The target is Ret finger protein-like 4A.

Target sequence: MTLDVDTAQNHLIISDDLLSVYYTPQKQDRKKCAERFHPSPCVLGSSRFTSGRHYWEVVVGTSKEWDIGICKESINRKKAIYLSEKNGFWTVGVRGKKVYSASTDPLTLLLVNPRLHRVGIFLDMLENSVSFWDLSDGSHIYTFLKIPDTDPFRPFFSPASSYPEGDQEQVLSICPVTNPGIFGIPVNPQ

Starting antibody Fv, with heavy (HC) and light (LC) chains each numbered sequentially: VH: EVQLQQSGPELVKPGASVKMSCKASGYTSSLDEIHWVKQKPGQGLEWIGFINAFLGVKKYNEKFKGKATLTSDKSSSTAYMELSSLTSKDSAVYYCARLNYAYNRIDYWGQGTTLTVSS VL: DVLMTQTPLSLPVSLGDQASISCRSSQSLVYNEGNTLLEWYLQKPGQSPKLLIYKASNRFSGVPDRFSGSGSGTDFTLKISRVEAEDLGVYYCFQILHLPATFGGGTKLEIK

Predicted complex (target, then binder):
């Protein structure tokens, strides 16, 4: 899995290895593309999920502003994004004042260990669910149930788009899965 | 305190290439950038491009594509600029400068590297 | 490319005078609410540029309070309330919001 540069909003910078994304005030001069988000600072993963079970990990580091998860491939990328299940987004994130939430309507506040730095995401299309795990201690963060299976899903990433005081590390990174069984999560190697 | 130490002056013949360095110390963030700027004698400042040493991201001013090549060594916190196919028009002082990502400002500059391309 | 136009090109002063330098950009430098990405530098002879003002009006660390920046959108001003000998040199405005980043042509502050 890598980041899909053709979907990246023009204020996002993607690393040369296509695994890391961060926000910049400088608008990037990229080819106009129907798949590109505008104006919301979002990017998709390269994977396209139509069936089965999928697992990936995201390093969020010490950033206090991000959203990660999945979305429908069919979402309108050319409008301001409001993250909700109804709009086709199944995400966990943190914005302002270290408040963690899931993208429900209304949003669900989450109790997350402030040491969170790495999130495991498990998409189970056989059970129509997506779950989020704190990999620092293996604890469960949130599970969306009864997700629709009418459209393909794509990995979704939205990094910080402001310059908050404190930590300057506002990078989201896709990481190689090191030990998928450590948390008791069944992982399909395919 | 951030310091940028640039390599010493260069005297080269037309048609040659030169590679100059910029070593950063006294900070940092993985998102900070090293920017490069050209100044001909008695003239203003012209932006060349930047590199992020940690993520390998680089951008060039179109005027310098094919002339300048930016690289970095992450382990030594050193950025490099190579100038190729040198002519007398390339004779200038070349500066590196740090962009502080958190403030989106270029705040600290190296001392400059003087390049003279002999006639 | 964003054109940065400075006026005047040369500004002769007596020590103790007020000085005012103008910079105009061909495009807005407003990034978002309350953030305008314009910087001012002083370059003394034989030295590298040094940052004076960032985000149009914020003094950088160690810059005397006789320096002030103002302006919004496309029109910007640097003021020096009482010119001192150490203030002599060439002043540049600079933008990096729109790549390629561009500098103004410079304003030389010199003794009459």
């Amino acid at each position: 899995m890598t980041l899909d540069v053709d979907t990246a909003q023009n204020h996002l910078i993607i690393s040369d290895d296509l695994l890391s994304v961060y926000y910049t005030p400088q608008k990037q001069d990229r080819k106009k593309c129907a798949e590109r988000f505008h104006p919301s600072p979002c990017v998709l993963g390269s994977s396209r999920f139509t069936s089965g079970r999928h697992y990936w990990e995201v390093v969020v580091g010490t950033s206090k502003e991000w959203d990660i998860g999945i979305c429908k491939e069919s979402i309108n990328r050319k409008k301001a994004i409001y993250l909700s299940e109804k709009n086709g987004f199944w995400t966990v994130g943190v914005r302002g004042k270290k408040v963690y939430s899931a993208s429900t309507d209304p949003l669900t506040l989450l109790l997350v260990n402030p040491r969170l730095h790495r999130v495991g995401i498990f998409l189970d299309m056989l059970e129509n669910s997506v779950s989020f795990w704190d990999l620092s201690d293996g604890s469960h963060i949130y599970t969306f149930l009864k997700i629709p299976d009418t459209d393909p899903f794509r990995p979704f990433f939205s990094p910080a788009s402001s310059y908050p005081e404190g930590d300057q590390e506002q990078v989201l990174s896709i990481c190689p899965v090191t030990n998928p069984g450590i948390f008791g999560i069944p992982v399909n190697p395919q | 305190e951030v310091q940028l130490q640039q390599s010493g002056p260069e005297l080269v013949k037309p048609g040659a290439s030169v590679k100059m360095s910029c070593k950063a110390s006294g900070y940092t963030s993985s998102l900070d950038e090293i920017h490069w700027v050209k100044q001909k004698p008695g003239q203003g400042l012209e932006w060349i491009g930047f590199i992020n040493a940690f993520l390998g991201v680089k951008k060039y001013n179109e005027k310098f594509k094919g002339k300048a090549t930016l690289t970095s060594d992450k382990s030594s916190s050193t950025a490099y600029m190579e100038l190729s196919s040198l002519t007398s028009k390339d004779s200038a002082v070349y500066y590196c400068a740090r962009l502080n990502y958190a403030y989106n400002r270029i705040d600290y500059w190296g001392q400059g590297t003087t390049l003279t391309v002999s006639s | 490319d964003v054109l940065m136009t400075q006026t005047p090109l040369s500004l002769p002063v007596s020590l103790g005078d007020q000085a005012s330098i103008s910079c105009r950009s061909s495009q807005s430098l407003v990034y978002n609410e309350g953030n305008t990405l314009l910087e001012w530098y002083l370059q003394k002879p034989g030295q590298s540029p040094k940052l004076l003002i960032y985000k149009a009006s914020n003094r950088f660390s160690g810059v005397p309070d006789r320096f002030s920046g103002s302006g919004s959108g496309t029109d910007f001003t640097l003021k020096i309330s009482r010119v001192e000998a150490e203030d002599l040199g060439v002043y540049y405005c600079f933008q990096i919001l729109h790549l390629p980043a561009t500098f103004g042509g410079g304003t030389k502050l010199e003794i009459k």

All structures and binding effects described here are computed, and none has been measured.

HC L31→Q / HC N104→W is predicted to bind better and becomes the template. Q31 keeps leucine's packing on target Y22 and V171, and adds packing and a hydrogen bond to the backbone of Q170. W104 trades a hydrogen bond to target Q26 for packing across P25, Q26 and Y163, a surface suited to a broad ring. Either mutation could carry the gain.

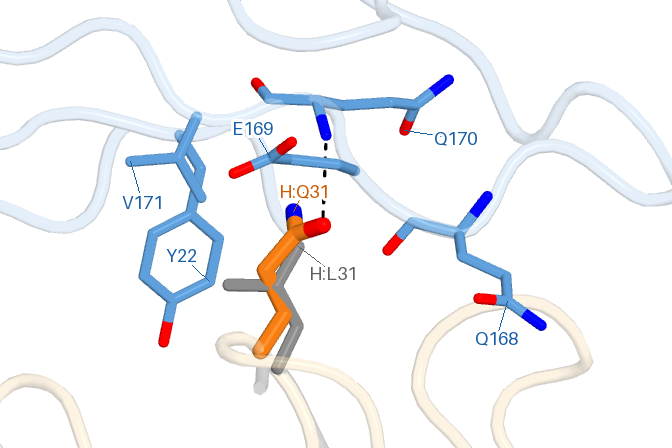
HC L31→Q near target Y22, Q170 and V171, with the old side chain gray, the new one orange and the target blue. In every panel, a dashed line is a polar contact in that particular model; the discussion ignores those that don't recur across predictions.

With HC I34→M / HC L55→F / LC I96→T, predicted binding is stronger, and this mutant is the new template. Leucine packed only on target Y22, while F55 also covers S15, S20 and V171 and retains a backbone hydrogen bond with D16. That wider coverage may explain the gain, although HC Q31 stops packing on target Q170. HC 34 makes no steady contact, and LC 96 keeps its backbone bond to target Q26.

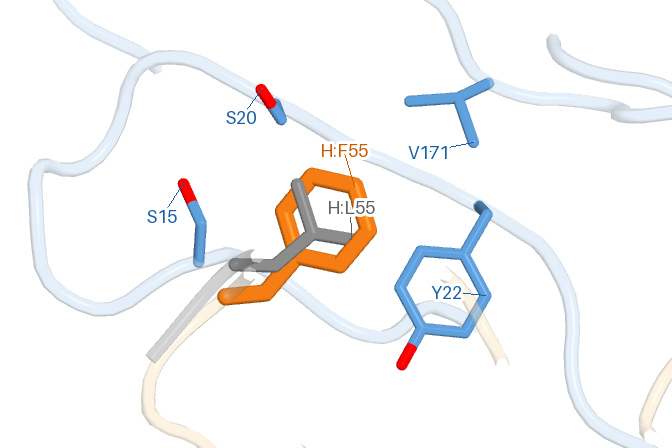
HC L55→F with target S15, S20, Y22 and V171.

HC A53→S / HC F54→K / HC A102→K is favored by the calculation and is carried forward as the template. K102 extends alanine's contact with target G166 to Q168. Positive charge may suit this acidic loop, though no salt bridge appears. HC 53 and 54 have no steady target contact before or after.

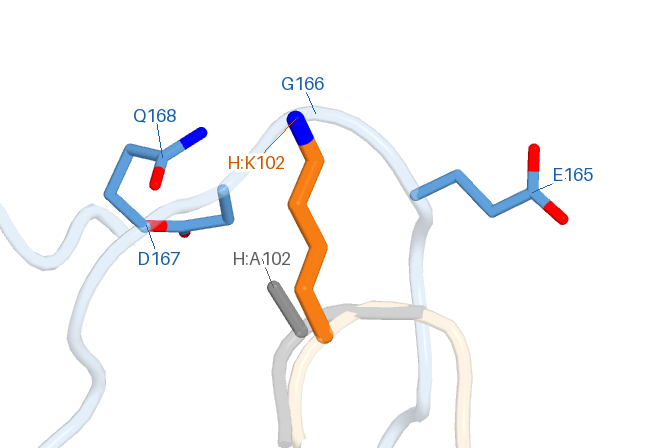
HC A102→K beside target E165 through Q168.

HC S29→T / HC G56→Y / HC Y101→L is predicted to bind far worse and is dropped. No reliable pose emerges. Y101 had packed on target Y22 and hydrogen-bonded to the Y23 backbone, a bond leucine's side chain cannot make. S29 and G56 only grazed target Q168 and D16, but a bulky replacement for glycine could also disturb its loop.

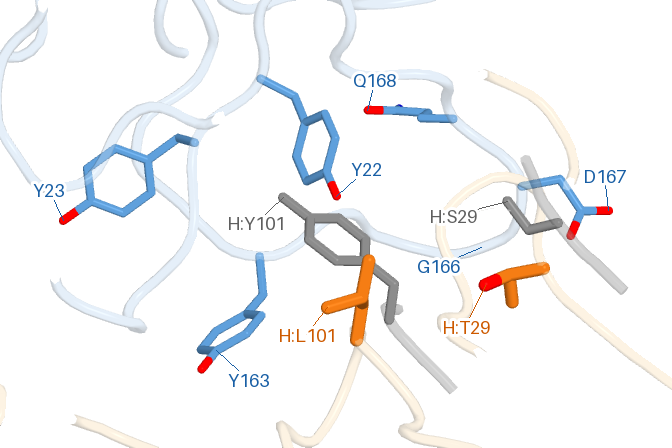
HC Y101→L and HC S29→T near target Y22, Y23 and Q168.

HC F50→S / LC Y31→F / LC L97→M leaves predicted affinity about level, so the template stays. Without the hydroxyl, F31 loses the hydrogen bond to target Y23 but still packs on Y23 and P25, and adds H11. M97 exchanges packing on target P25 for a backbone bond with K27, and HC 50 gives up only a faint contact with Q26. Losses and gains may cancel.

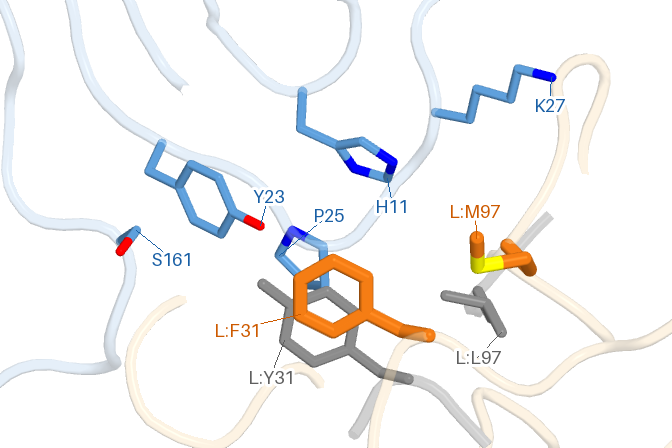
LC Y31→F and LC L97→M with target H11, Y23, P25 and K27.

LC Y31→L / LC E33→D is also neutral in the calculation and is not adopted. L31 keeps target P25 but loses Y23, and D33 just brushes Y163. New contacts may compensate: HC Y101 packs on target Y23, HC Y27 bonds to D167, and LC L97 bonds to the K27 backbone.

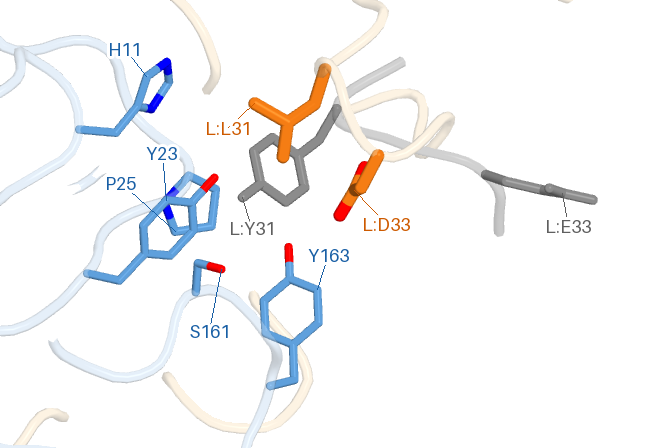
LC Y31→L and LC E33→D near target Y23, P25 and Y163.

Predicted binding changes little with HC F55→V / LC L99→W, and the template is kept. Valine holds target Y22 and V171 but loses S15 and S20, and the backbone bond with D16 passes to HC G56. W99 adds target D29 to leucine's contact with Q26. A ring at HC 55 thus appears dispensable, at least alongside W99.

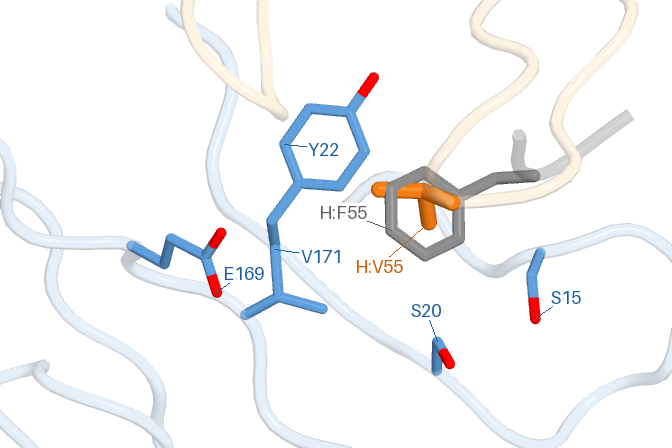
HC F55→V with target S15, S20, Y22 and V171.

HC V57→W / HC W104→I / LC L37→Y is strongly disfavored by the calculation and is discarded. In the template, V57 packs on target I13, L37 on P25, and W104 on P25, Q26 and Y163, with its backbone also bonding to Y163. Enlarging two contact residues while shrinking the third may spoil the fit, but the mutant's pose is too uncertain to tell.

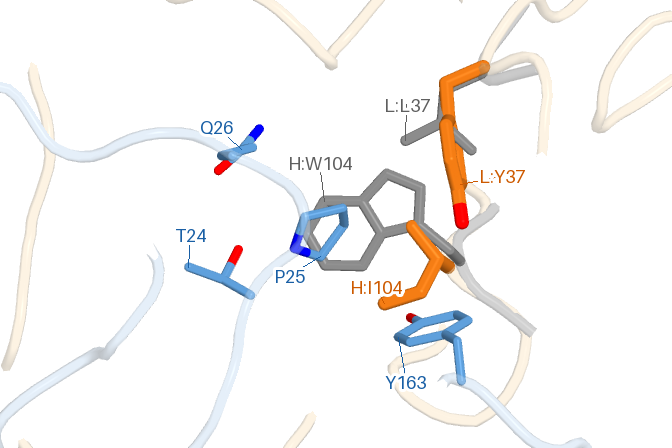
HC W104→I and LC L37→Y, laid onto the template's pose, near target P25, Q26 and Y163.

HC Y103→E / HC W104→N / LC N35→D is expected to hurt binding and is not kept. N104 packs on and hydrogen-bonds to target Y163 but leaves P25 and Q26. E103 loses a marginal contact with Y163, while D35 retains one. Lost packing is a likely cost, and two added negative charges may sit poorly near the target's acidic loop.

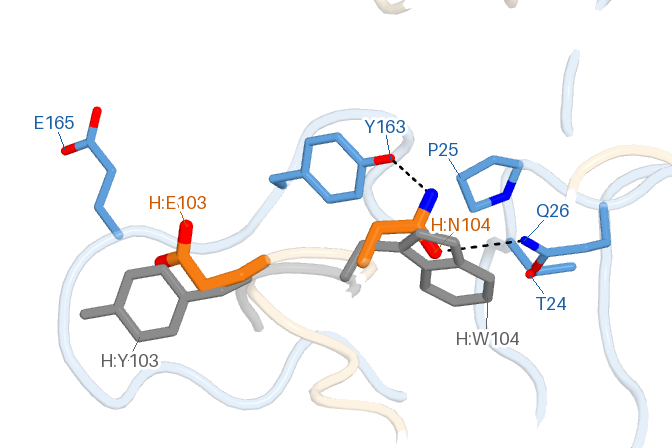
HC W104→N and HC Y103→E near target P25, Q26, Y163 and E165.

Predicted affinity is lower for HC W104→F / LC K55→F, which leaves the template in place. F104 covers target P25 and Q26 but loses Y163, on which LC F55 now packs. LC Y31 also lets go of target Y23, and LC L37 of P25. Two separate rings apparently do not replace one tryptophan spanning the patch.

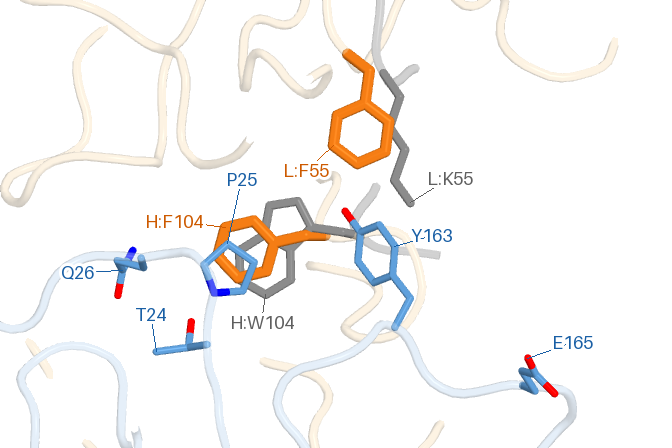
HC W104→F and LC K55→F with target P25, Q26 and Y163.

HC G56→L / HC K102→Q / HC W104→Y is predicted to bind worse and is set aside. Y104 keeps target P25 and Y163 but loses Q26 and the backbone bond. Q102 moves from target G166 and Q168 to P164. L56 only grazes target D16, and neighboring HC F55 loses S15 and D16. A new salt bridge from HC K54 to target E169 seems not to offset these losses.

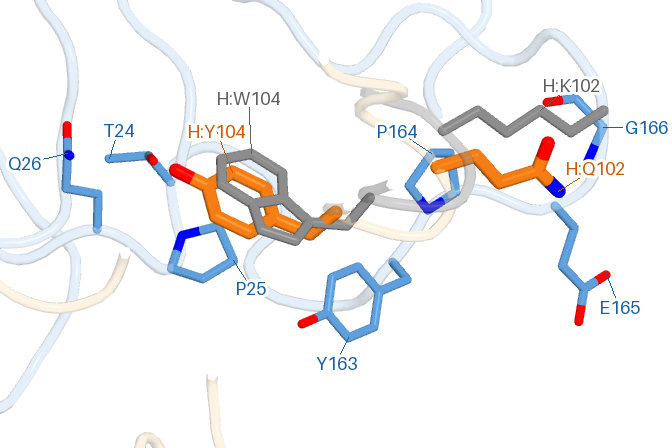
HC K102→Q and HC W104→Y near target P25, Q26 and Y163 through G166.

With HC F55→L / HC W104→Q, predicted binding is weaker, so the template stands. L55 retains only target Y22. Q104 packs on target P25 and Y163 and hydrogen-bonds to Q26, but lacks the backbone bond to Y163. Since valine was tolerated at HC 55 in another mutant, suspicion falls more on HC 104.

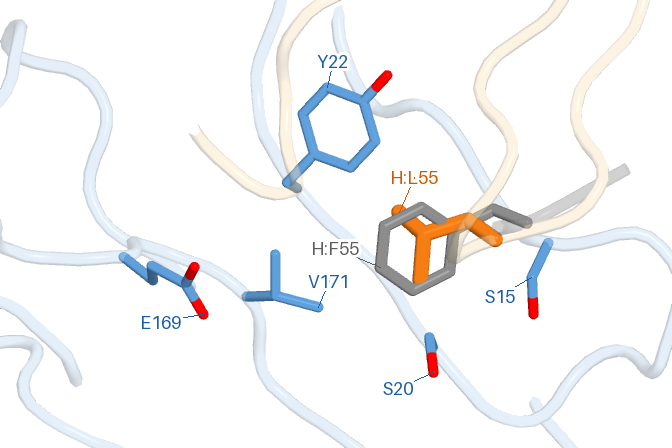
HC F55→L with target S15, S20, Y22 and V171.

The calculation disfavors HC Q31→L / HC W104→Q / LC T96→S, and it is dropped. L31 preserves packing on target Y22 and V171, and S96 preserves the backbone bond to Q26. Q104, however, touches only target P25, and LC Y31 loses its bond to Y23. The contacts again point to HC 104.

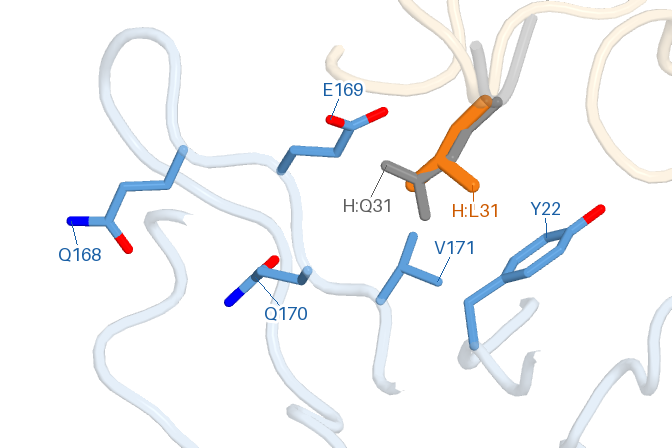
HC Q31→L near target Y22, Q170 and V171.

Predicted affinity is far lower for HC F50→L / HC G56→R / HC W104→L, which is not adopted. R56 turns a faint contact with target D16 into packing and a salt bridge. L104 keeps target P25 and Y163 but loses Q26 and the backbone bond, and L50 loses a slight touch on Q26. These contacts do not explain so large a drop, though replacing glycine may strain the loop.

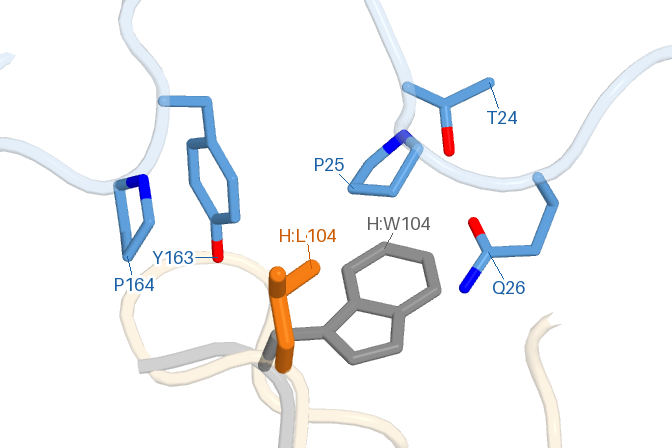
HC W104→L with target P25, Q26 and Y163.

HC Y101→E / LC Y31→H is expected to hurt binding badly and is discarded. No dependable pose is found. Both tyrosines had hydrogen-bonded to target Y23, with HC Y101 packing on Y22 and LC Y31 on Y23 and P25. LC 31 has tolerated other residues, so putting a charge in place of the HC Y101 ring is the likelier cause.

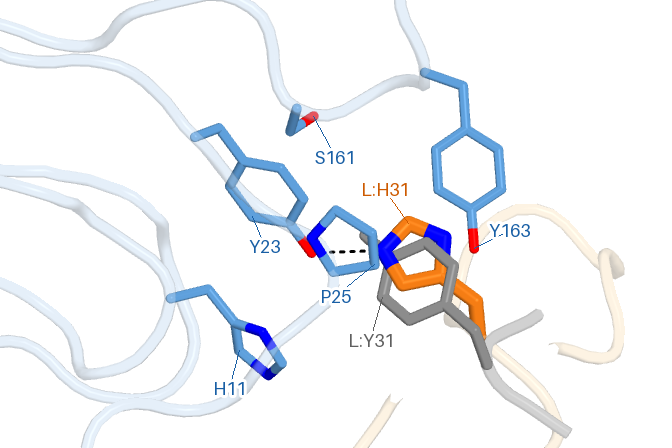
LC Y31→H near target H11, Y23 and P25.

For HC Y27→H / HC S30→L / LC L99→G, predicted binding is weaker and the template is unchanged. L30 packs on target E169 but cannot supply serine's hydroxyl bond to it. G99, lacking a side chain, loses most of the contact with target Q26. Either loss could matter, while HC 27 has no steady contact in either form.

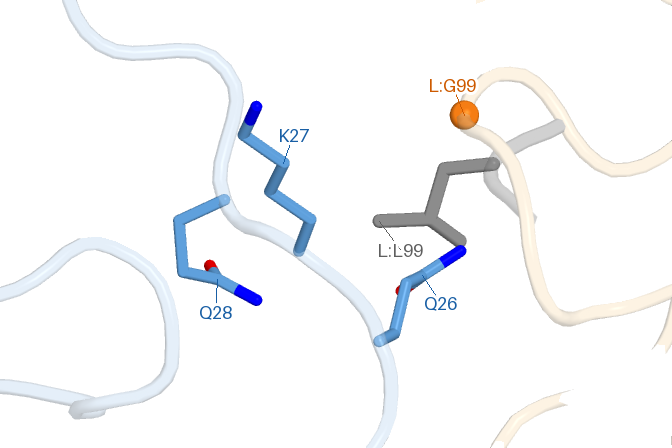
LC L99→G beside target Q26, K27 and Q28.

HC Q31→L / HC K102→A / HC W104→N is predicted to bind much worse and is not kept. All three mutations restore starting residues. L31 still packs on target Y22 and V171, but A102 only skims P164 and G166, and N104 contacts Y163 alone. Loosening the hold on both target loops at once probably accounts for the drop.

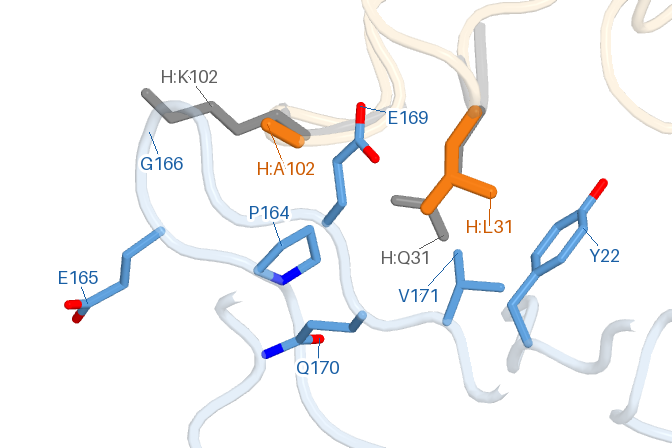
HC Q31→L and HC K102→A near target Y22, G166 and V171.

The best design overall is the third mutant, which combines HC L31→Q / I34→M / A53→S / F54→K / L55→F / A102→K / N104→W with LC I96→T. It has a confidently modelled interface and is predicted to bind far better than the start.

Final sequence: VH: EVQLQQSGPELVKPGASVKMSCKASGYTSSQDEMHWVKQKPGQGLEWIGFINSKFGVKKYNEKFKGKATLTSDKSSSTAYMELSSLTSKDSAVYYCARLNYKYWRIDYWGQGTTLTVSS VL: DVLMTQTPLSLPVSLGDQASISCRSSQSLVYNEGNTLLEWYLQKPGQSPKLLIYKASNRFSGVPDRFSGSGSGTDFTLKISRVEAEDLGVYYCFQTLHLPATFGGGTKLEIK

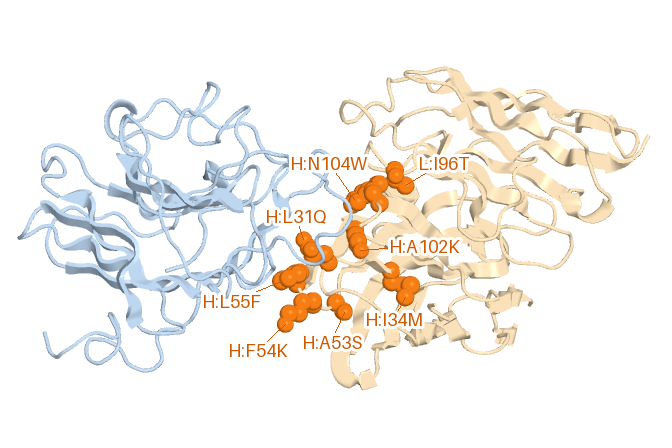
The final complex, with the target pale blue, the binder pale orange and side chains that differ from the start as orange spheres.

Although no mutation was tested alone, the predictions most consistently favor tryptophan at HC 104, spanning target P25, Q26 and Y163, and tyrosine at HC 101, engaging target Y22 and Y23. They also favor lysine at HC 102 against the target's acidic loop. Around target Y22 and V171, glutamine suits HC 31 and a hydrophobic residue suits HC 55, where phenylalanine covers the most. The favored design also keeps a hydroxyl at HC 30 for target E169, valine at HC 57 for I13, lysine at HC 59 for Q28, and leucines at LC 37, 97 and 99 against P25 and Q26. LC 31 appears more forgiving, accepting tyrosine, phenylalanine or leucine over target P25.

The calculations argue against shrinking HC W104, replacing HC Y101, adding bulk at HC G56 or removing the side chain at LC 99, since every mutant that does so is disfavored.